The site on the PCI domain of human 26S proteasome non-ATPase regulatory subunit 13 poses a mixed chemical problem. Methionine, leucine and isoleucine offer a greasy surface, but glutamates, lysines and a serine lie among them, so a binder must cover the nonpolar side chains while leaving the polar ones with partners or water. Every structure and binding effect described here is computed, not measured.

Target sequence: SYYKDALRFLGCVDIKDLPVSEQQERAFTLGLAGLLGEGVFNFGELLMHPVLESLRNTDRQWLIDTLYAFNSGNVERFQTLKTAWGQQPDLAANEAQLLRKIQLLCLMEMTFTRPANHRQLTFEEIAKSAKITVNEVELLVMKALSVGLVKGSIDEVDKRVHMTWVQP

Starting minibinder, 83 residues: GLKKLYEMFKELYKRGLDYEEPIKIFKKVKKENKDEDLYEEVMKALEEVYKELIKEAKSEKERKRAERFYRVVKKIIKFVFLN

Here is the predicted structure of the unmutated complex.
Amino acid sequence: SYYKDALRFLGCVDIKDLPVSEQQERAFTLGLAGLLGEGVFNFGELLMHPVLESLRNTDRQWLIDTLYAFNSGNVERFQTLKTAWGQQPDLAANEAQLLRKIQLLCLMEMTFTRPANHRQLTFEEIAKSAKITVNEVELLVMKALSVGLVKGSIDEVDKRVHMTWVQP
Amino acid sequence: GLKKLYEMFKELYKRGLDYEEPIKIFKKVKKENKDEDLYEEVMKALEEVYKELIKEAKSEKERKRAERFYRVVKKIIKFVFLN
Repeated sequence: SYYKDALRFLGCVDIKDLPVSEQQERAFTLGLAGLLGEGVFNFGELLMHPVLESLRNTDRQWLIDTLYAFNSGNVERFQTLKTAWGQQPDLAANEAQLLRKIQLLCLMEMTFTRPANHRQLTFEEIAKSAKITVNEVELLVMKALSVGLVKGSIDEVDKRVHMTWVQP
Repeated sequence: GLKKLYEMFKELYKRGLDYEEPIKIFKKVKKENKDEDLYEEVMKALEEVYKELIKEAKSEKERKRAERFYRVVKKIIKFVFLN
């Protein structure tokens, strides 16, 4: 995909050989591609890449902050950052897609942080963290299962989710 | 066909419900069939299997199992076909 190809290219060059303006443009374009990219759910490689430092302390710092919010699945933080990312036309046009994506990341983070033998989540915990209603939890989990981000089952009577695996 | 759908629902019921597996199965069914009436055929088959399961239930435990199967599988079908 474009996102992975662009990351691979940047891994092959010494970023010190690029003008700062080019570093900034590549970092910005790549950050947007990561947020909007279908199937992009891991942001660790981008967040560790030196090229992203070119945006630090600029008027584009918000992109770094938004990528961190996605990487941690922090829906509340993402929503508070809207005053910044909402001014970017591509992100503003795709707010629903971004929200669905970070809600999936939130579920993955909740699953990952539990001990592997105790990955049982209540609907209430999921709803609170993902900023959805309890009635919306089943659909969110079904989406995560459908995309292959998690494995497990849903206990709708006891309102619990039993995860057996999460994509690293 | 309808017979294939009946056998599929019976197998799902026999194995017990696991959201992951039925989701995969119905996504495959949708991907391999481009019939505009597929959703209606799948729902119709589900209704017929459910009526059979309720008719053949010999205990309250069996009745509740069939009712949960219907409720959960219906949600999954709607998720896959209408979402």

The binder meets the target with its second and fourth helices. Each design is compared with the baseline, the best design so far.

## Design 1: L17K

Q: Binder Leu17 sits in a loop, with no steady target contact. What does L17K do?

A: It is predicted to destabilize the complex and is dropped. No reliable pose emerges, so contacts cannot explain why.

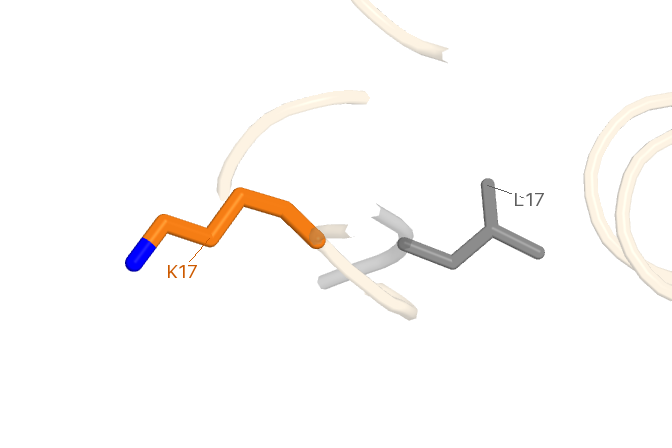
L17K is shown with the old side chain gray and the new one orange; target residues, otherwise blue, are too distant to appear. Throughout, dashed lines are the polar contacts of just the one model drawn; the text counts only contacts that most of the models share.

## Design 2: E21N

Q: E21N removes a charge from binder helix 2, where Glu21 has no lasting target partner. Does that matter?

A: Yes, the mutation is predicted to destabilize the complex, and the baseline stays. The binder's placement becomes uncertain, possibly because asparagine supports a helix less well than glutamate.

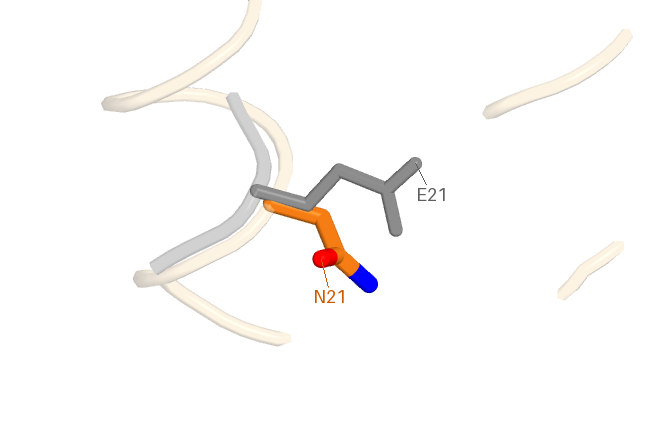
E21N is shown, with no target residue in range.

## Design 3: M8I

Q: Met8, in binder helix 1, does not steadily touch the target. How does M8I fare?

A: Predicted stability is about the same, so Met8 stays. Ile8 also makes no steady contact. Binder Tyr19 gains a hydrogen bond and Arg68 a salt bridge, both with target Glu156, to no evident benefit.

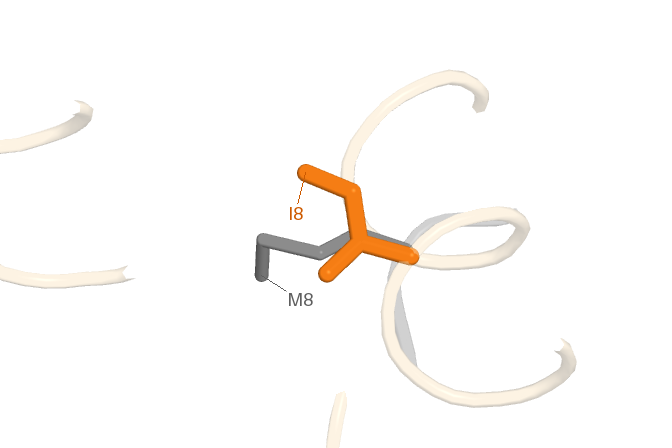
M8I is shown, with no target residue nearby.

## Design 4: E11S and V73M

Q: Binder Glu11 in helix 1 and Val73 in helix 4 both lack steady target contacts. What follows from E11S with V73M?

A: The pair is predicted to stabilize the complex slightly and enters the baseline. Neither new residue engages the target, so the effect may arise within the binder, and neither can be credited alone.

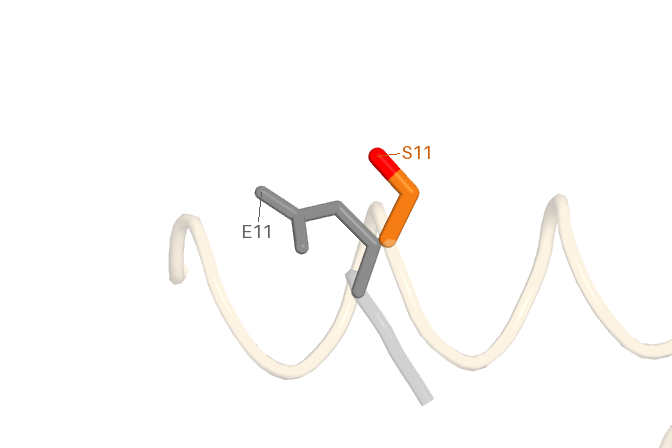
E11S is shown, with no target residue close enough to draw.

## Design 5: E36P

Q: Binder Glu36 lies in a loop, without a regular target partner. What happens when E36P constrains its backbone?

A: A slight destabilization is predicted, and Glu36 stays. Pro36 makes no steady contact. Binder Tyr19 trades target Met142 for Leu145, Ser153 and the Ile154 backbone, while binder Ile23 loses Met142 and binder Lys27 loses its bond to the target's Ser146 backbone. Those losses may outweigh the gains.

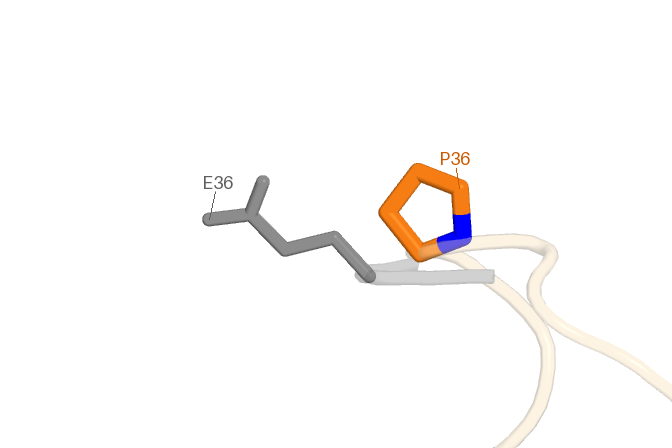
E36P is shown, with no target residue in range.

## Design 6: L17K

Q: Binder Leu17 still has no steady contact from its loop. What does L17K do alongside Ser11 and Met73?

A: This time predicted stability is essentially unchanged, and the mutation is not kept. Lys17 finds no partner. Binder Tyr19 adds packing against target Leu145 and Ser153, and binder Glu20 bonds to the target's Gly152 backbone, perhaps offset by binder Lys75 no longer resting against target Glu138.

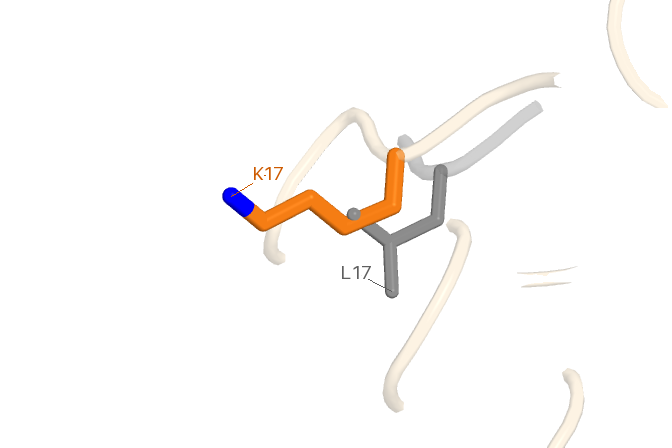
L17K is shown, with no target residue nearby.

## Design 7: R68L and F79Y

Q: In binder helix 4, Arg68 grazes target Ile154 and Glu156, while Phe79 lies against target Met142, Lys143 and Ser146. What do R68L and F79Y do together?

A: They are predicted to destabilize the complex greatly and are discarded. No dependable pose remains. Tyrosine may bury an unpaired hydroxyl, or leucine may suit its acidic surroundings poorly; this design cannot separate the two.

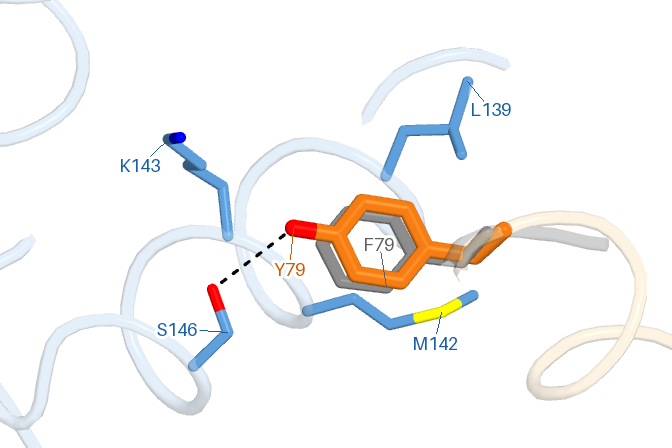
F79Y is shown beside target Leu139, Met142, Lys143 and Ser146.

## Design 8: F26L and K27M

Q: In binder helix 2, Phe26 has no steady target contact, and Lys27 hydrogen-bonds to the backbone of target Ser146. What about F26L with K27M?

A: The complex is predicted to be about as stable as before, so the baseline holds. Leu26 stays out of the interface, Met27 leans on target Ser146, and binder Tyr19 exchanges target Met142 for Leu145, Ser153 and the Ile154 backbone. The new contacts may compensate for the lost ones.

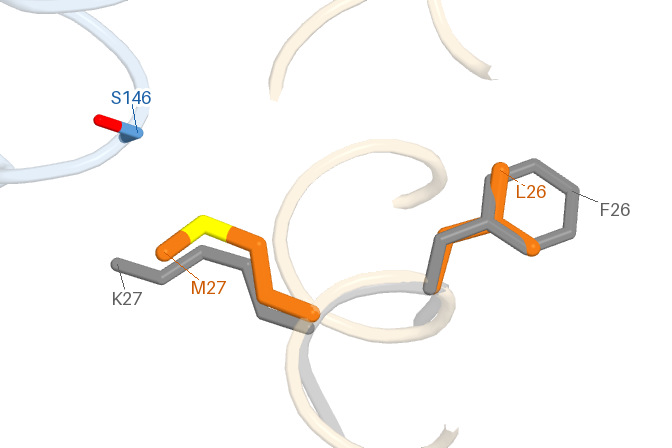
K27M and F26L are shown with target Ser146.

## Design 9: I23A

Q: Ile23, in binder helix 2, nestles against target Met142, Leu145 and Ser146. What does the smaller side chain of I23A do?

A: A large destabilization is predicted, and Ile23 stays. The binder can no longer be placed reliably, probably because a methyl group cannot fill the nonpolar space isoleucine occupies.

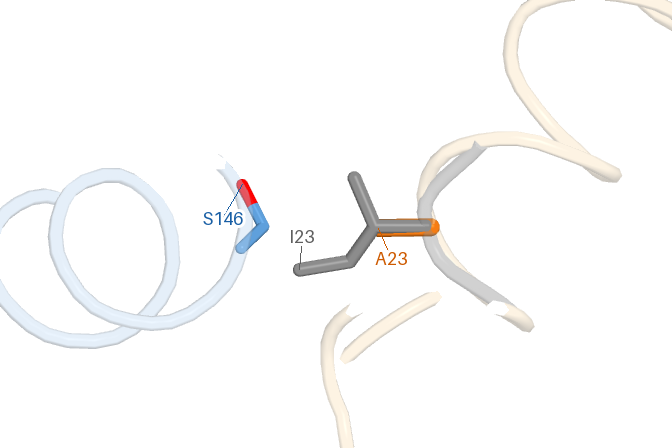
I23A is shown near target Ser146, with the old binder laid onto the new pose.

## Design 10: I23Y

Q: What if I23Y instead offers target Met142, Leu145 and Ser146 a larger side chain?

A: This too is predicted to destabilize the complex greatly and is dropped. The pose is again uncertain. Together, alanine and tyrosine suggest a need for close fit, with one too small and the other too bulky or polar.

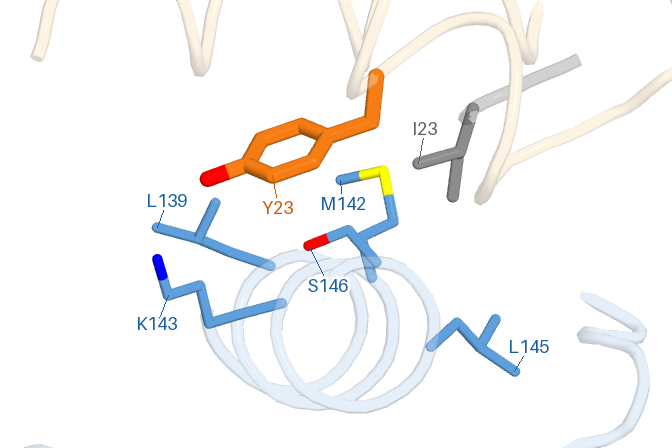
I23Y is shown with target Leu139, Met142, Lys143, Leu145 and Ser146.

## Design 11: Y70R

Q: Binder Tyr70, in helix 4, makes no lasting target contact. What comes of Y70R?

A: The mutation is predicted to stabilize the complex slightly and joins the baseline. Arg70 has no steady target partner, but binder Arg68 gains salt bridges with target Asp155 and Glu156, suggesting an indirect benefit.

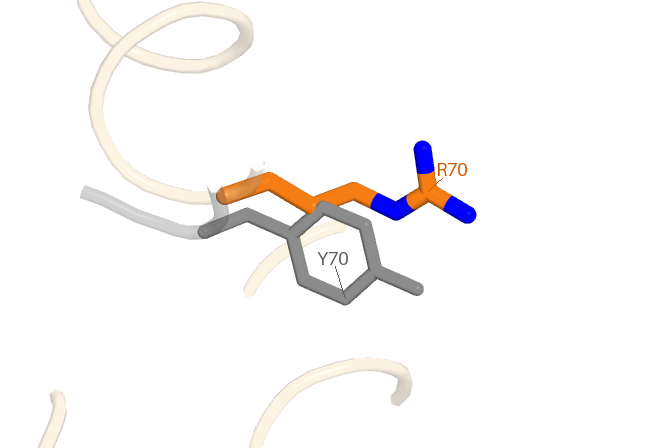
Y70R is shown, with no target residue in range.

## Design 12: L17K

Q: With Arg70 in place, binder loop residue Leu17 remains free of steady target contact. How does L17K fare here?

A: It is predicted to destabilize the complex slightly, so Leu17 stays. Lys17 remains unengaged. Binder Tyr19 gains target Leu145, Ser153 and the Ile154 backbone, but binder Arg68 loses its salt bridges and Lys27 its bond to the target's Ser146 backbone. The effect of L17K seems indirect and dependent on the surrounding sequence.

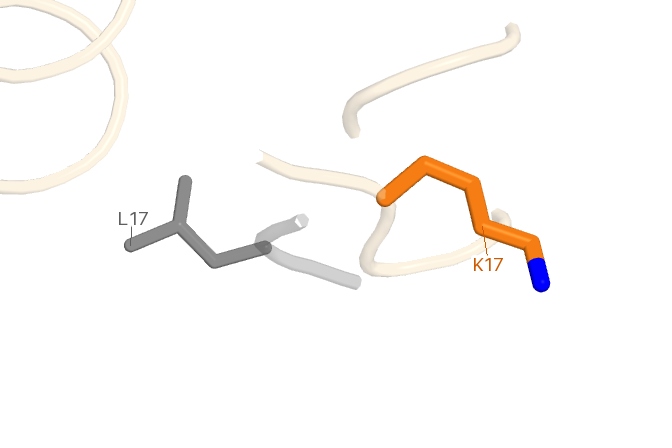
L17K is shown with the old binder laid onto the new pose and no target residue nearby.

## Design 13: E47K and E60K

Q: Binder Glu47 in helix 3 and Glu60 in helix 4 have no regular target partners. What does reversing their charges with E47K and E60K do?

A: Little changes in predicted stability, and neither is kept. Neither lysine engages the target. Binder Tyr19 gains target Leu145, Ser153 and the Ile154 backbone, but it and binder Ile23 leave target Met142, and binder Lys27 loses a hydrogen bond to target Ser146. These shifts may cancel.

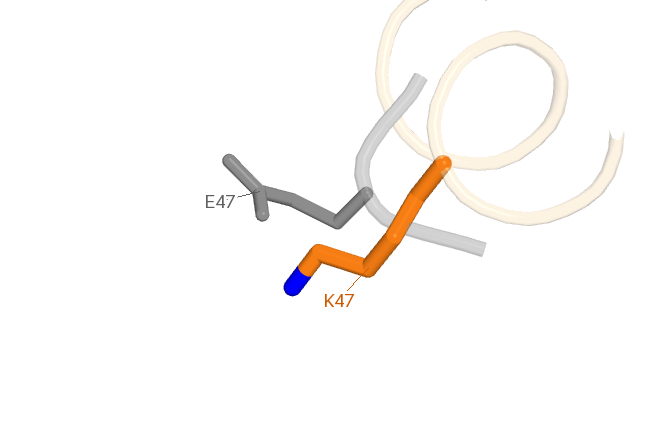
E47K is shown, with no target residue close enough to draw.

## Design 14: I54K

Q: Ile54, in binder helix 3, has no steady target contact. What does I54K bring?

A: It is predicted neither to stabilize nor to destabilize the complex appreciably, and the baseline stands. Lys54 finds no target partner. Binder Glu20 bonds to the target's Gly152 backbone while binder Arg68 loses its bridge to target Asp155, plausibly an even trade.

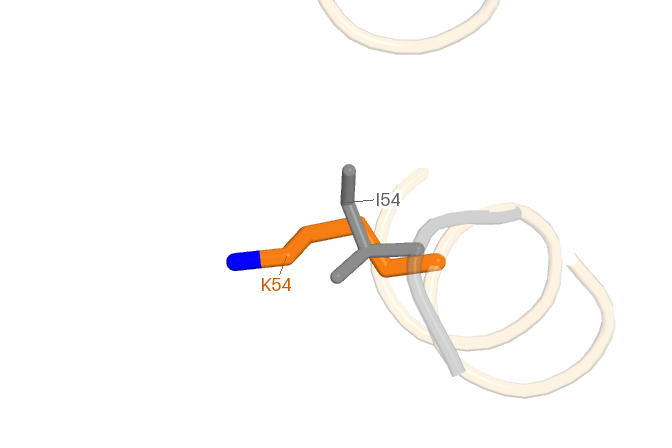
I54K is shown, with no target residue nearby.

## Design 15: R68Q

Q: Arg68, in binder helix 4, now forms salt bridges with target Asp155 and Glu156 and rests against Val157. What happens when R68Q makes it neutral?

A: The mutation is predicted to stabilize the complex greatly and is carried forward. Gln68 hydrogen-bonds to target Glu156. Contacts alone do not explain so large a gain; perhaps a shorter, still polar side chain lets the helix sit better against this target loop.

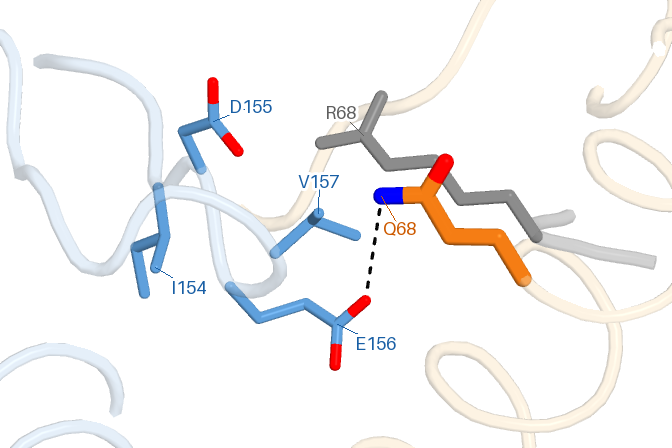
R68Q is shown with target Ile154, Asp155, Glu156 and Val157.

## What the target wants

Design 15 is the best overall, carrying E11S, R68Q, Y70R and V73M. Its complex is predicted to be far more stable than the starting one, with moderate confidence in the interface.

Final sequence: GLKKLYEMFKSLYKRGLDYEEPIKIFKKVKKENKDEDLYEEVMKALEEVYKELIKEAKSEKERKRAEQFRRVMKKIIKFVFLN

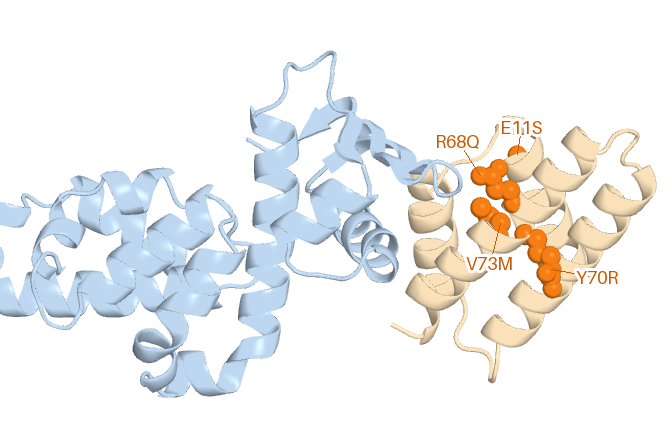
The final complex is shown with the target pale blue, the binder pale orange and side chains that differ from the start as orange spheres.

The predictions favor a closely fitted nonpolar center around target Met142. Binder Ile23 covers it along with target Leu145 and Ser146, and binder Phe79 along with target Leu139, Lys143 and Ser146. Binder Tyr19 spans target Glu138, Met142 and Ile154, hydrogen-bonding to the glutamate. The case for a medium, branched side chain at binder position 23 is direct; that for aromatic rings at 19 and 79 rests mainly on modelled contacts.

Around this center, the predictions favor polar partners, especially glutamine at binder position 68 facing target Glu156. Binder Val72 lies against that glutamate, and binder Arg71 and Lys75 form salt bridges with it, Lys75 also pairing with target Glu138. Binder Glu20 meets target Lys151 and the Gly152 backbone. Of these positions, only 68 is tested by mutation. Binder Lys27 hydrogen-bonds to target Ser146, though methionine is tolerated there alongside F26L.

The predictions argue most strongly against alanine or tyrosine at binder position 23 and against R68L combined with F79Y. They also disfavor E21N and, mildly, E36P, and offer no reason to put lysine at position 17.